# Redesigning an antibody Fv against ThiS

The target is the sulfur carrier protein ThiS from Burkholderiales: MTAMLQPAIHATVNITFNGQAIPLSSRTTLAALLAALGQHCTGMATAVNGDFVAREERDACVLEAGDSVTVFRPIVGG

The starting Fv, numbered sequentially along each chain: VH: QVQLQQSGDDLVKPGASVKLSCKASGYTFTNYAMDWIKQRPGQGLEWIGRIYTFRRATYYNEIFKGKATLTVDISSSTAYIQLSSLSSEDSAVYFCARLFVRRRALDYWGQGTSVTVSS VL: DIQMTQSPASLSASVGETVTITCRTSGDIINRLAWYQQKQGKSPQLLVYNADKLADGVPSRFSGSGSVTQYTLKISSLQPEDFGNYYCQHSSPSSLTFGGGTKVEIK

Here is the predicted structure of the unmutated complex.
Amino acid sequence: MTAMLQPAIHATVNITFNGQAIPLSSRTTLAALLAALGQHCTGMATAVNGDFVAREERDACVLEAGDSVTVFRPIVGG
Amino acid sequence: QVQLQQSGDDLVKPGASVKLSCKASGYTFTNYAMDWIKQRPGQGLEWIGRIYTFRRATYYNEIFKGKATLTVDISSSTAYIQLSSLSSEDSAVYFCARLFVRRRALDYWGQGTSVTVSS
Amino acid sequence: DIQMTQSPASLSASVGETVTITCRTSGDIINRLAWYQQKQGKSPQLLVYNADKLADGVPSRFSGSGSVTQYTLKISSLQPEDFGNYYCQHSSPSSLTFGGGTKVEIK
Repeated sequence: MTAMLQPAIHATVNITFNGQAIPLSSRTTLAALLAALGQHCTGMATAVNGDFVAREERDACVLEAGDSVTVFRPIVGG
Repeated sequence: QVQLQQSGDDLVKPGASVKLSCKASGYTFTNYAMDWIKQRPGQGLEWIGRIYTFRRATYYNEIFKGKATLTVDISSSTAYIQLSSLSSEDSAVYFCARLFVRRRALDYWGQGTSVTVSS
Repeated sequence: DIQMTQSPASLSASVGETVTITCRTSGDIINRLAWYQQKQGKSPQLLVYNADKLADGVPSRFSGSGSVTQYTLKISSLQPEDFGNYYCQHSSPSSLTFGGGTKVEIK
């Protein structure tokens, strides 16, 4: 009964990215997701569950299970 | 078990500077921003500024520019505020609080540090 | 920057009553509003985020509502432990604003 190796401390959560399911480790930020997927966000808008997330916030935007992440061109108005 | 443990209370002389600390535990420090809040005796809450800990990007309430400087030590998961040129108006309790960007709210608060500026 | 106007500044109510606190904003904040309770000598505690979501462990007698520029915190069936100060708050990527606060006194 000593076979209890310390379990991995990283849980996997599922999110959707532009409609496509992606497994992530827990505590993944929006910035880390975009970097891992190779997305370049210069000039692009991002939203989590339809809620706009500014570029300044992405490093501190922790994703949760079931989140829907979208990347899109903003309409420049006003 | 997120915890924000702030440094002990200070009694300081006018014109001096003080550096207050906020040690974070129970979460990945670089995944959240840290805000600092001032509260004078019997008064409301006043936002001082925010530091995004990964990039060390800082944003200040205009009235605290030149008064407050926010820094972090990532290796010790500690946030700092330095207050300069202290006067009686700086006597207050100072809180650190973690920003949860997804909720646009301060979900965990330190216990506060009381700074008293006396002649 | 968004201006936050919180009312009333103070109120007195009996145990069991329902009270309402209002926060008005100078522009549409898209339900990006939080409510905090601060008891005497303690740190603030988050009650509500995103206008109407209860934070973990908060009793269901607290509820938030509102949209656009007017938001409300409702405390149903006031308890003795509910006295203290209440604050609304809005956060942008680069700033944060608190309302002026509401002192709730229990008769």

All structures and shifts in binding here are computed, and none has been checked by experiment.

## Trial 1: VH Y to H at position 32, A to G at position 57

What happens when VH Y32, which rests on target V62, gets a smaller ring and VH A57, which has no steady contact, loses its methyl group?

Predicted binding is essentially unchanged, so the starting design remains the running best. H32 only grazes target A60, and G57 makes no lasting contact. The tyrosine's packing seems dispensable here.

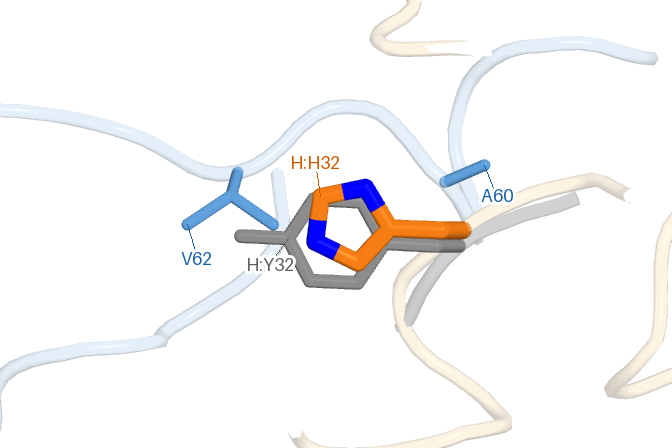
VH Y to H at position 32 near target A60 and V62, with the old side chain gray, the new orange and the target blue. In every panel, a dashed line is a polar contact in that particular model; the text follows the consensus of the predictions, so the two can differ.

## Trial 2: VH N to S at position 31; VL S to G at position 92

VH N31 hydrogen-bonds to the target's R27 backbone and lies against T29 and V62, while VL S92 has no steady partner. What does shortening both do?

Predicted binding stays about level, and neither change is kept. S31 skims its old partners and target D59 to C61, while G92 brushes target E57. The lost hydrogen bond probably contributes little.

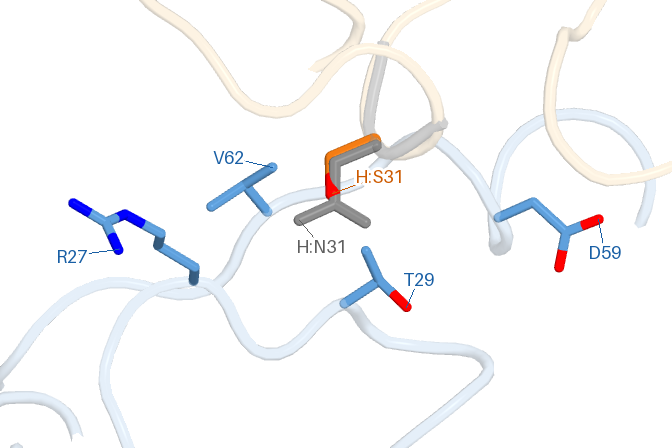
VH N to S at position 31, with target R27, T29, D59 and V62.

## Trial 3: VH Y to F at position 32, Y to G at position 52, R to Q at position 102

VH Y32 touches target V62, and VH Y52 touches E56 and A60. VH R102 meets target C61, bonds to the V62 backbone and forms a salt bridge with D67. How do their replacements fare?

Predicted binding is greatly reduced, and no reliable pose emerges. Losing the charge at 102 or the ring at 52 could be responsible.

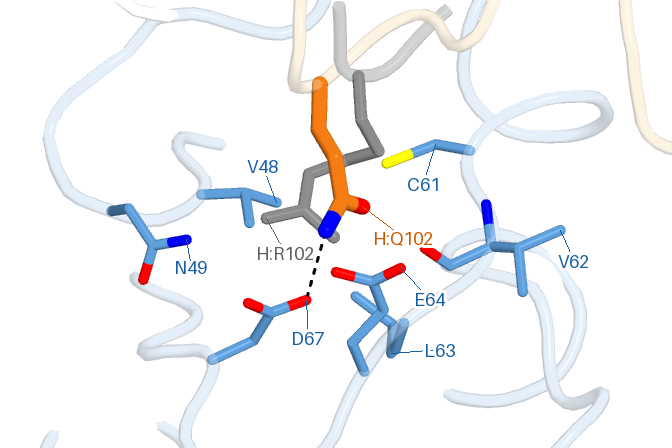
VH R to Q at position 102, with target residues including C61, V62 and D67.

## Trial 4: VH F to K at position 54; VL P to G at position 93

VH F54 leans on target D59, and VL P93 on target A54 and E57. What follows from lysine and glycine there?

Predicted binding is improved, making this the running best. K54 still lies against D59, while G93 only brushes E57. VH F100 gains contact with target V62 and E64. VH R102 trades target C61 and the V62 backbone for E64, and VH R55 stops packing against D59.

Lysine may suit the acidic surroundings, and glycine may let the loops resettle, but their effects cannot be separated.

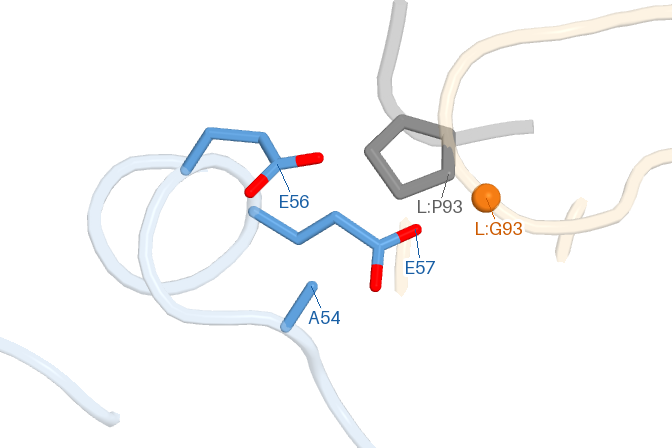
VL P to G at position 93, with target A54, E56 and E57.

## Trial 5: VH T to A at position 58, Y to D at position 59, F to R at position 100

VH T58 has no steady contact, VH Y59 touches target E56, and VH F100 covers target V62 and E64. What comes of replacing all three?

The result is improved predicted binding, and these changes join those of trial 4 in the running best. R100 forms a salt bridge with E64. VH A58 and D59 hold no lasting contact, and VH Y52 leaves E56. Pairing a positive charge with glutamate is the likeliest gain, though it is not tested alone.

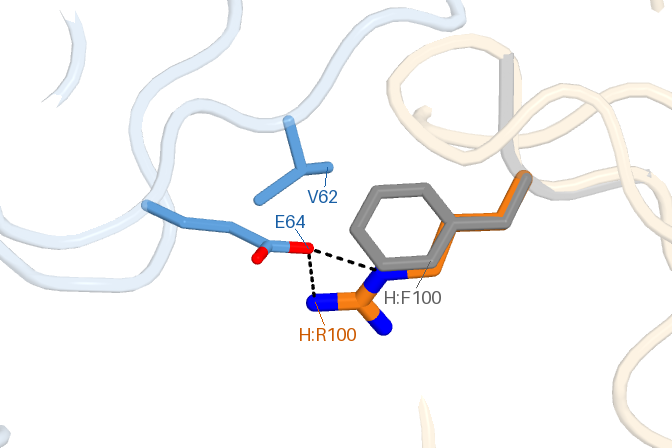
VH F to R at position 100, with target V62 and E64.

## Trial 6: VH R to Y at position 100, V to K at position 101; VL G to K at position 93

VH R100 pairs with target E64, and VL G93 grazes E57. VH V101 nestles against target E57, A60 and C61, bonding backbone to backbone with A60. What if the positive charges are redistributed?

Predicted binding falls sharply, with no dependable pose. Tyrosine cannot keep the salt bridge, and lysine may be too long for valine's niche.

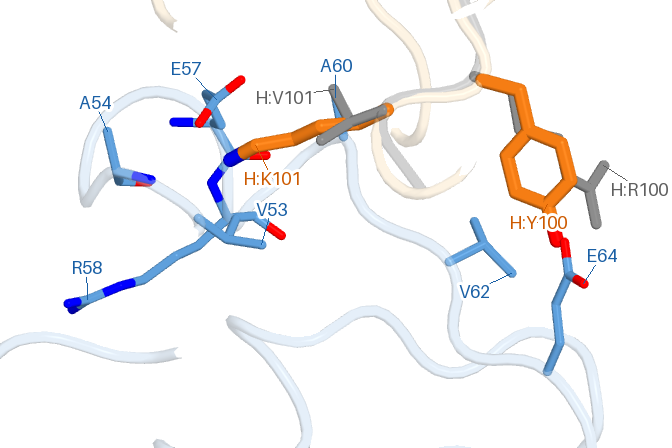
VH V to K at position 101 and R to Y at position 100, overlaid on the earlier pose near target E57, A60 and E64.

## Trial 7: VH A to L at position 33, R to E at position 104

VH A33 just reaches target A60. VH R104 bridges target D51 and E57 and bonds to the F52 backbone. What do extra bulk and a reversed charge bring?

They greatly reduce predicted binding and leave the pose uncertain. Glutamate probably repels the acids that arginine attracted, and leucine may add crowding.

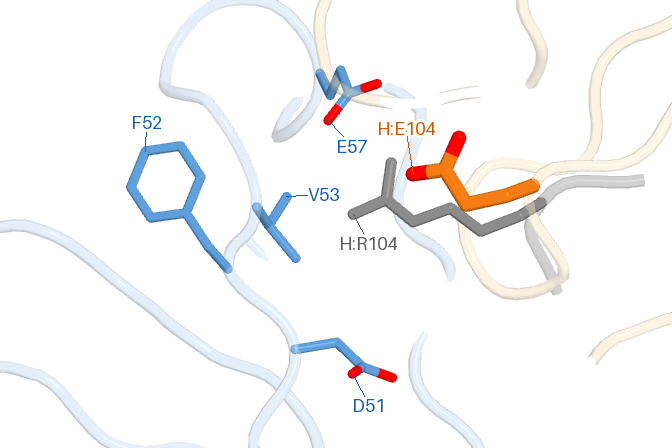
VH R to E at position 104, with target D51, F52, V53 and E57.

## Trial 8: VH Y to K at position 32; VL R to S at position 32

VH Y32 sits on target V62, while VL R32 pairs with target D51 and bonds to the F52 backbone. What if VH gains a charge as VL loses one?

Predicted binding is much reduced, and the complex cannot be placed reliably. Since VH position 32 accepts histidine in trial 1, suspicion falls on the lost VL arginine, though lysine may also fit poorly.

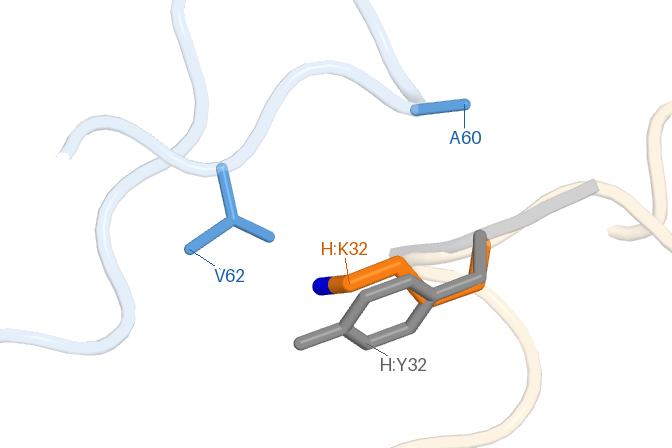
VH Y to K at position 32, overlaid on the earlier pose near target A60 and V62.

## Trial 9: VH Y to R at position 52, R to M at position 102

VH Y52 rests against target E57 and A60, and VH R102 touches target E64 and pairs with D67. How does relocating the arginine play out?

A large reduction in predicted binding follows, without a trustworthy pose. Methionine is long but uncharged, so the missing salt bridge is a plausible cause. As in trial 3, however, Y52 is lost too.

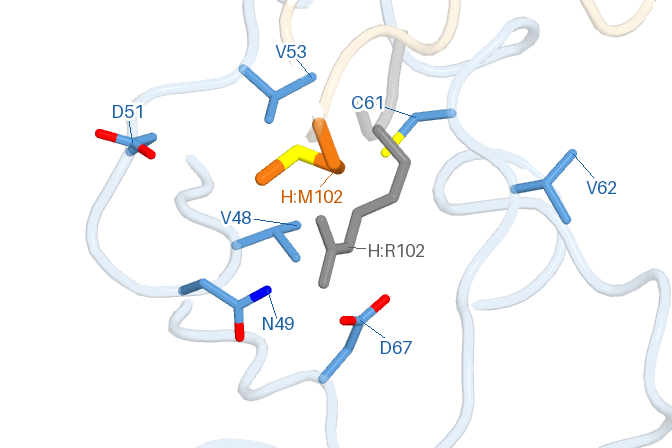
VH R to M at position 102, with target residues including C61, V62 and D67.

## Trial 10: VH N to R at position 31, Y to L at position 32, R to M at position 103

VH N31 contacts target R27, T29 and V62, VH Y32 also meets V62, and VH R103 pairs with target E64. What does exchanging them together do?

Predicted binding drops steeply, and there is no reliable pose to explain why. Arginine at 31 might crowd or repel target R27.

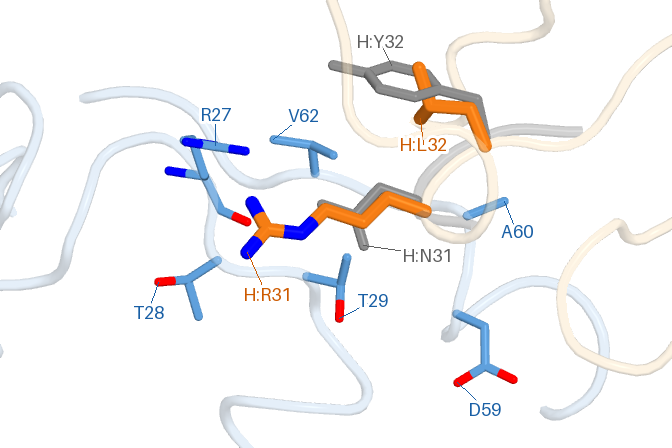
VH N to R at position 31 and Y to L at position 32, overlaid on the earlier pose near target R27, T29 and V62.

## Trial 11: VH K to Y at position 54, V to Y at position 101; VL R to V at position 32

VH K54 touches target D59, VH V101 fits against E57, A60 and C61, and VL R32 holds D51 and F52. How does the target receive two tyrosines and a valine?

Predicted binding is severely reduced, with the pose unresolved. A ring may overfill the space at 101, and removing positive charges probably weakens attraction to this acidic face.

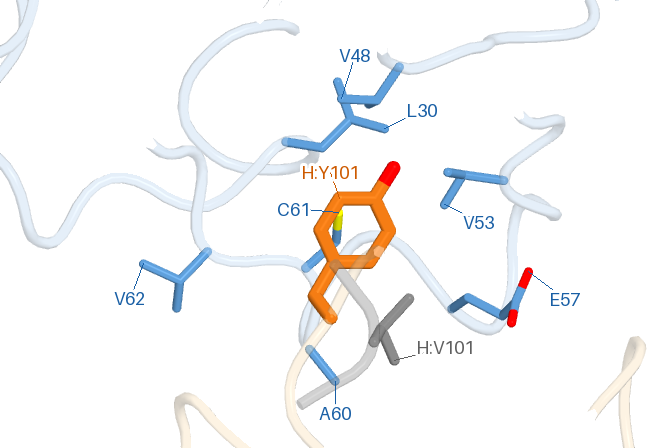
VH V to Y at position 101, overlaid on the earlier pose near target E57, A60 and C61.

## Trial 12: VH T to I at position 28, R to I at position 103; VL G to A at position 93

VH T28 brushes target R27, VH R103 pairs with E64, and VL G93 grazes E57. What happens with more hydrophobic side chains?

Predicted binding is about the same, so the running best stands. I28 settles against R27 and A93 against E57, while I103 has no steady partner. The lost salt bridge may be redundant with that of VH R100, or the new packing may offset it.

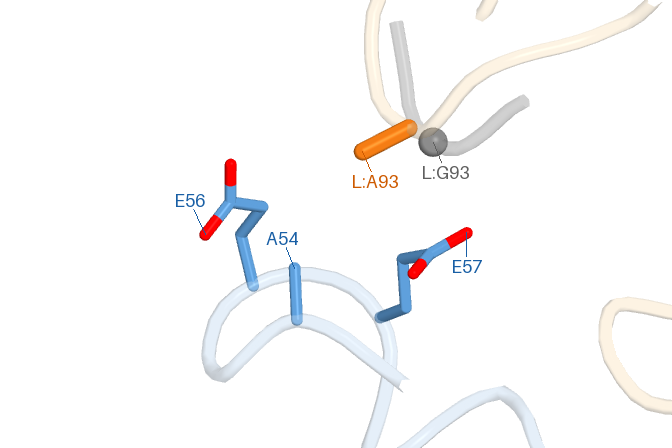
VL G to A at position 93, with target A54, E56 and E57.

## Trial 13: VH R to N at position 102, R to Y at position 104

VH R102 pairs with target D67, and VH R104 with target D51 and E57. What if both become neutral and polar?

This greatly reduces predicted binding. N102 touches target C61, and Y104 packs against and hydrogen-bonds to D51. VH Y52 gains a hydrogen bond to E57, while VL R32 loses its bond to target F52. Neutral contacts apparently cannot replace these salt bridges.

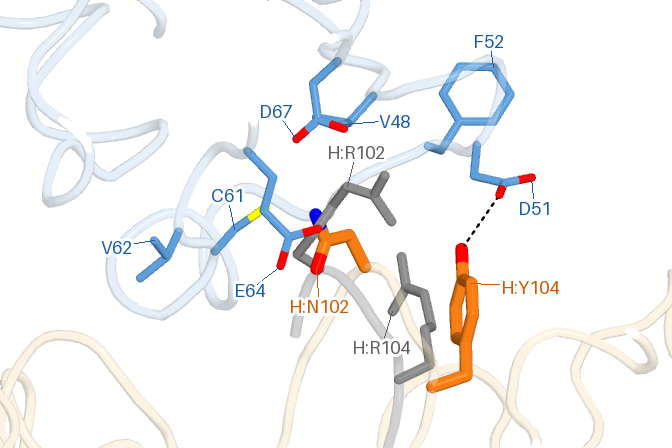
VH R to N at position 102 and R to Y at position 104, near target D51, C61 and D67.

## Trial 14: VH A to G at position 33, R to K at position 100

VH A33 skims target A60, and VH R100 pairs with target E64. Do conservative changes make a difference?

Predicted binding is effectively unchanged, and neither is carried forward. G33 still skims A60 and K100 keeps the salt bridge, suggesting that charge matters more than exact shape at 100.

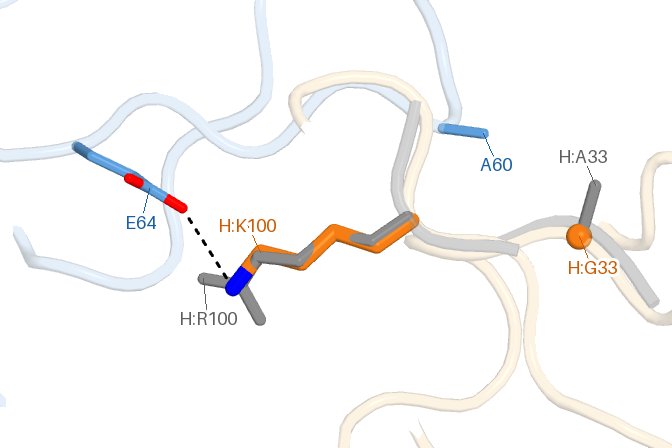
VH R to K at position 100 and A to G at position 33, with target A60 and E64.

## Trial 15: VH N to H at position 31, K to R at position 54; VL G to H at position 93

VH N31 bonds to the target's R27 backbone and touches T29 and V62. VH K54 meets target D59, and VL G93 brushes E57. What do larger residues do?

Predicted binding is reduced. H31 keeps the packing but not the hydrogen bond, R54 stays on D59, and H93 presses against target A54 and E57. VL R32 loses its bond to target F52, perhaps because the bulk at 93 shifts VL.

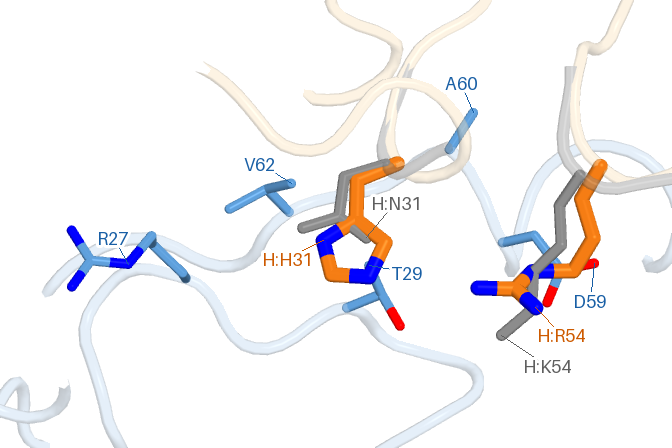
VH N to H at position 31 and K to R at position 54, near target R27, T29, D59 and V62.

## Trial 16: VH R to Y at position 55, R to Q at position 103; VL G to W at position 93

VH R55 lies on target E56 and bonds to its backbone, VH R103 pairs with target E64, and VL G93 grazes E57. How do two aromatics and a glutamine compare?

Predicted binding is far weaker, and no convincing pose appears. Given trial 12's tolerance at 103, tryptophan's bulk or the loss of VH R55 seems more likely responsible.

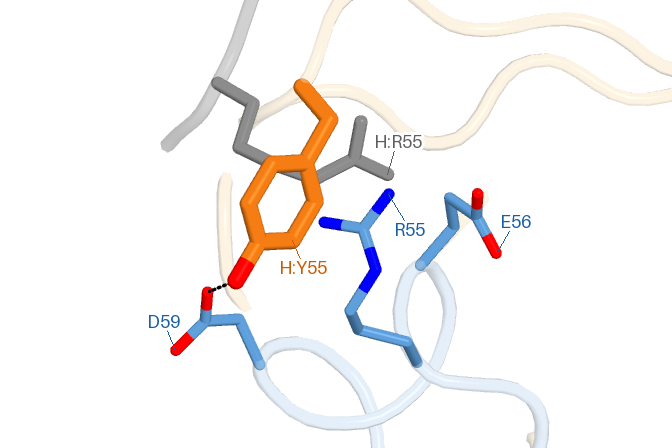
VH R to Y at position 55, with the target's R55, E56 and D59.

## Trial 17: VH R to N at position 100, R to S at position 102

VH R100 and R102 form salt bridges with target E64 and D67, respectively. What happens with short polar residues instead?

Predicted binding is strongly reduced. N100 hydrogen-bonds to E64, but S102 only skims D67 and its surroundings. VH V101 gains contact with target V53, and VL R32 loses its bond to F52. The lost charge and reach are the probable causes.

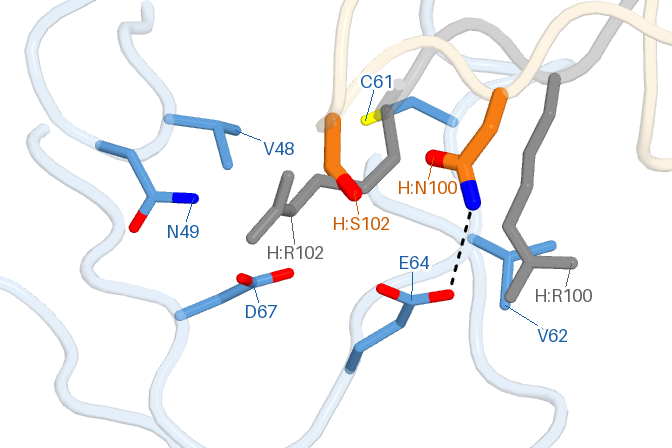
VH R to S at position 102 and R to N at position 100, near target V62, E64 and D67.

## What ThiS wants from a binder

The overall best is the design from trial 5: VH: QVQLQQSGDDLVKPGASVKLSCKASGYTFTNYAMDWIKQRPGQGLEWIGRIYTKRRAADYNEIFKGKATLTVDISSSTAYIQLSSLSSEDSAVYFCARLRVRRRALDYWGQGTSVTVSS VL: DIQMTQSPASLSASVGETVTITCRTSGDIINRLAWYQQKQGKSPQLLVYNADKLADGVPSRFSGSGSVTQYTLKISSLQPEDFGNYYCQHSSGSSLTFGGGTKVEIK

It carries VH K54, A58, D59 and R100 with VL G93, and its predicted binding is greatly improved over the start.

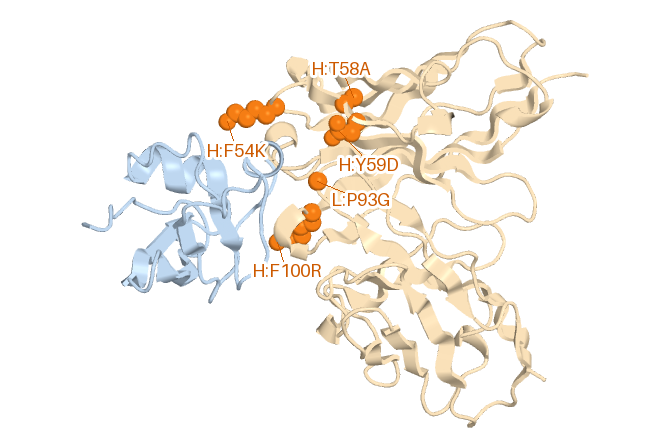
The final complex, with the target pale blue, the binder pale orange and side chains that differ from the start as orange spheres.

The predictions favor long, positive side chains facing the target's acids: VH R104 at D51 and E57, VL R32 at D51, VH R102 at D67, and arginine or lysine at VH position 100 for E64. They also favor keeping compact VH V101 and aromatic VH Y52 against target E57 and A60, VH K54 beside target D59, and glycine or alanine at VL position 93. VH R103 appears more negotiable.

The predictions argue against neutralizing or reversing the central charges, and against bulk at VH positions 31 and 101 or VL position 93. Because every trial combines changes, each of these preferences remains an inference.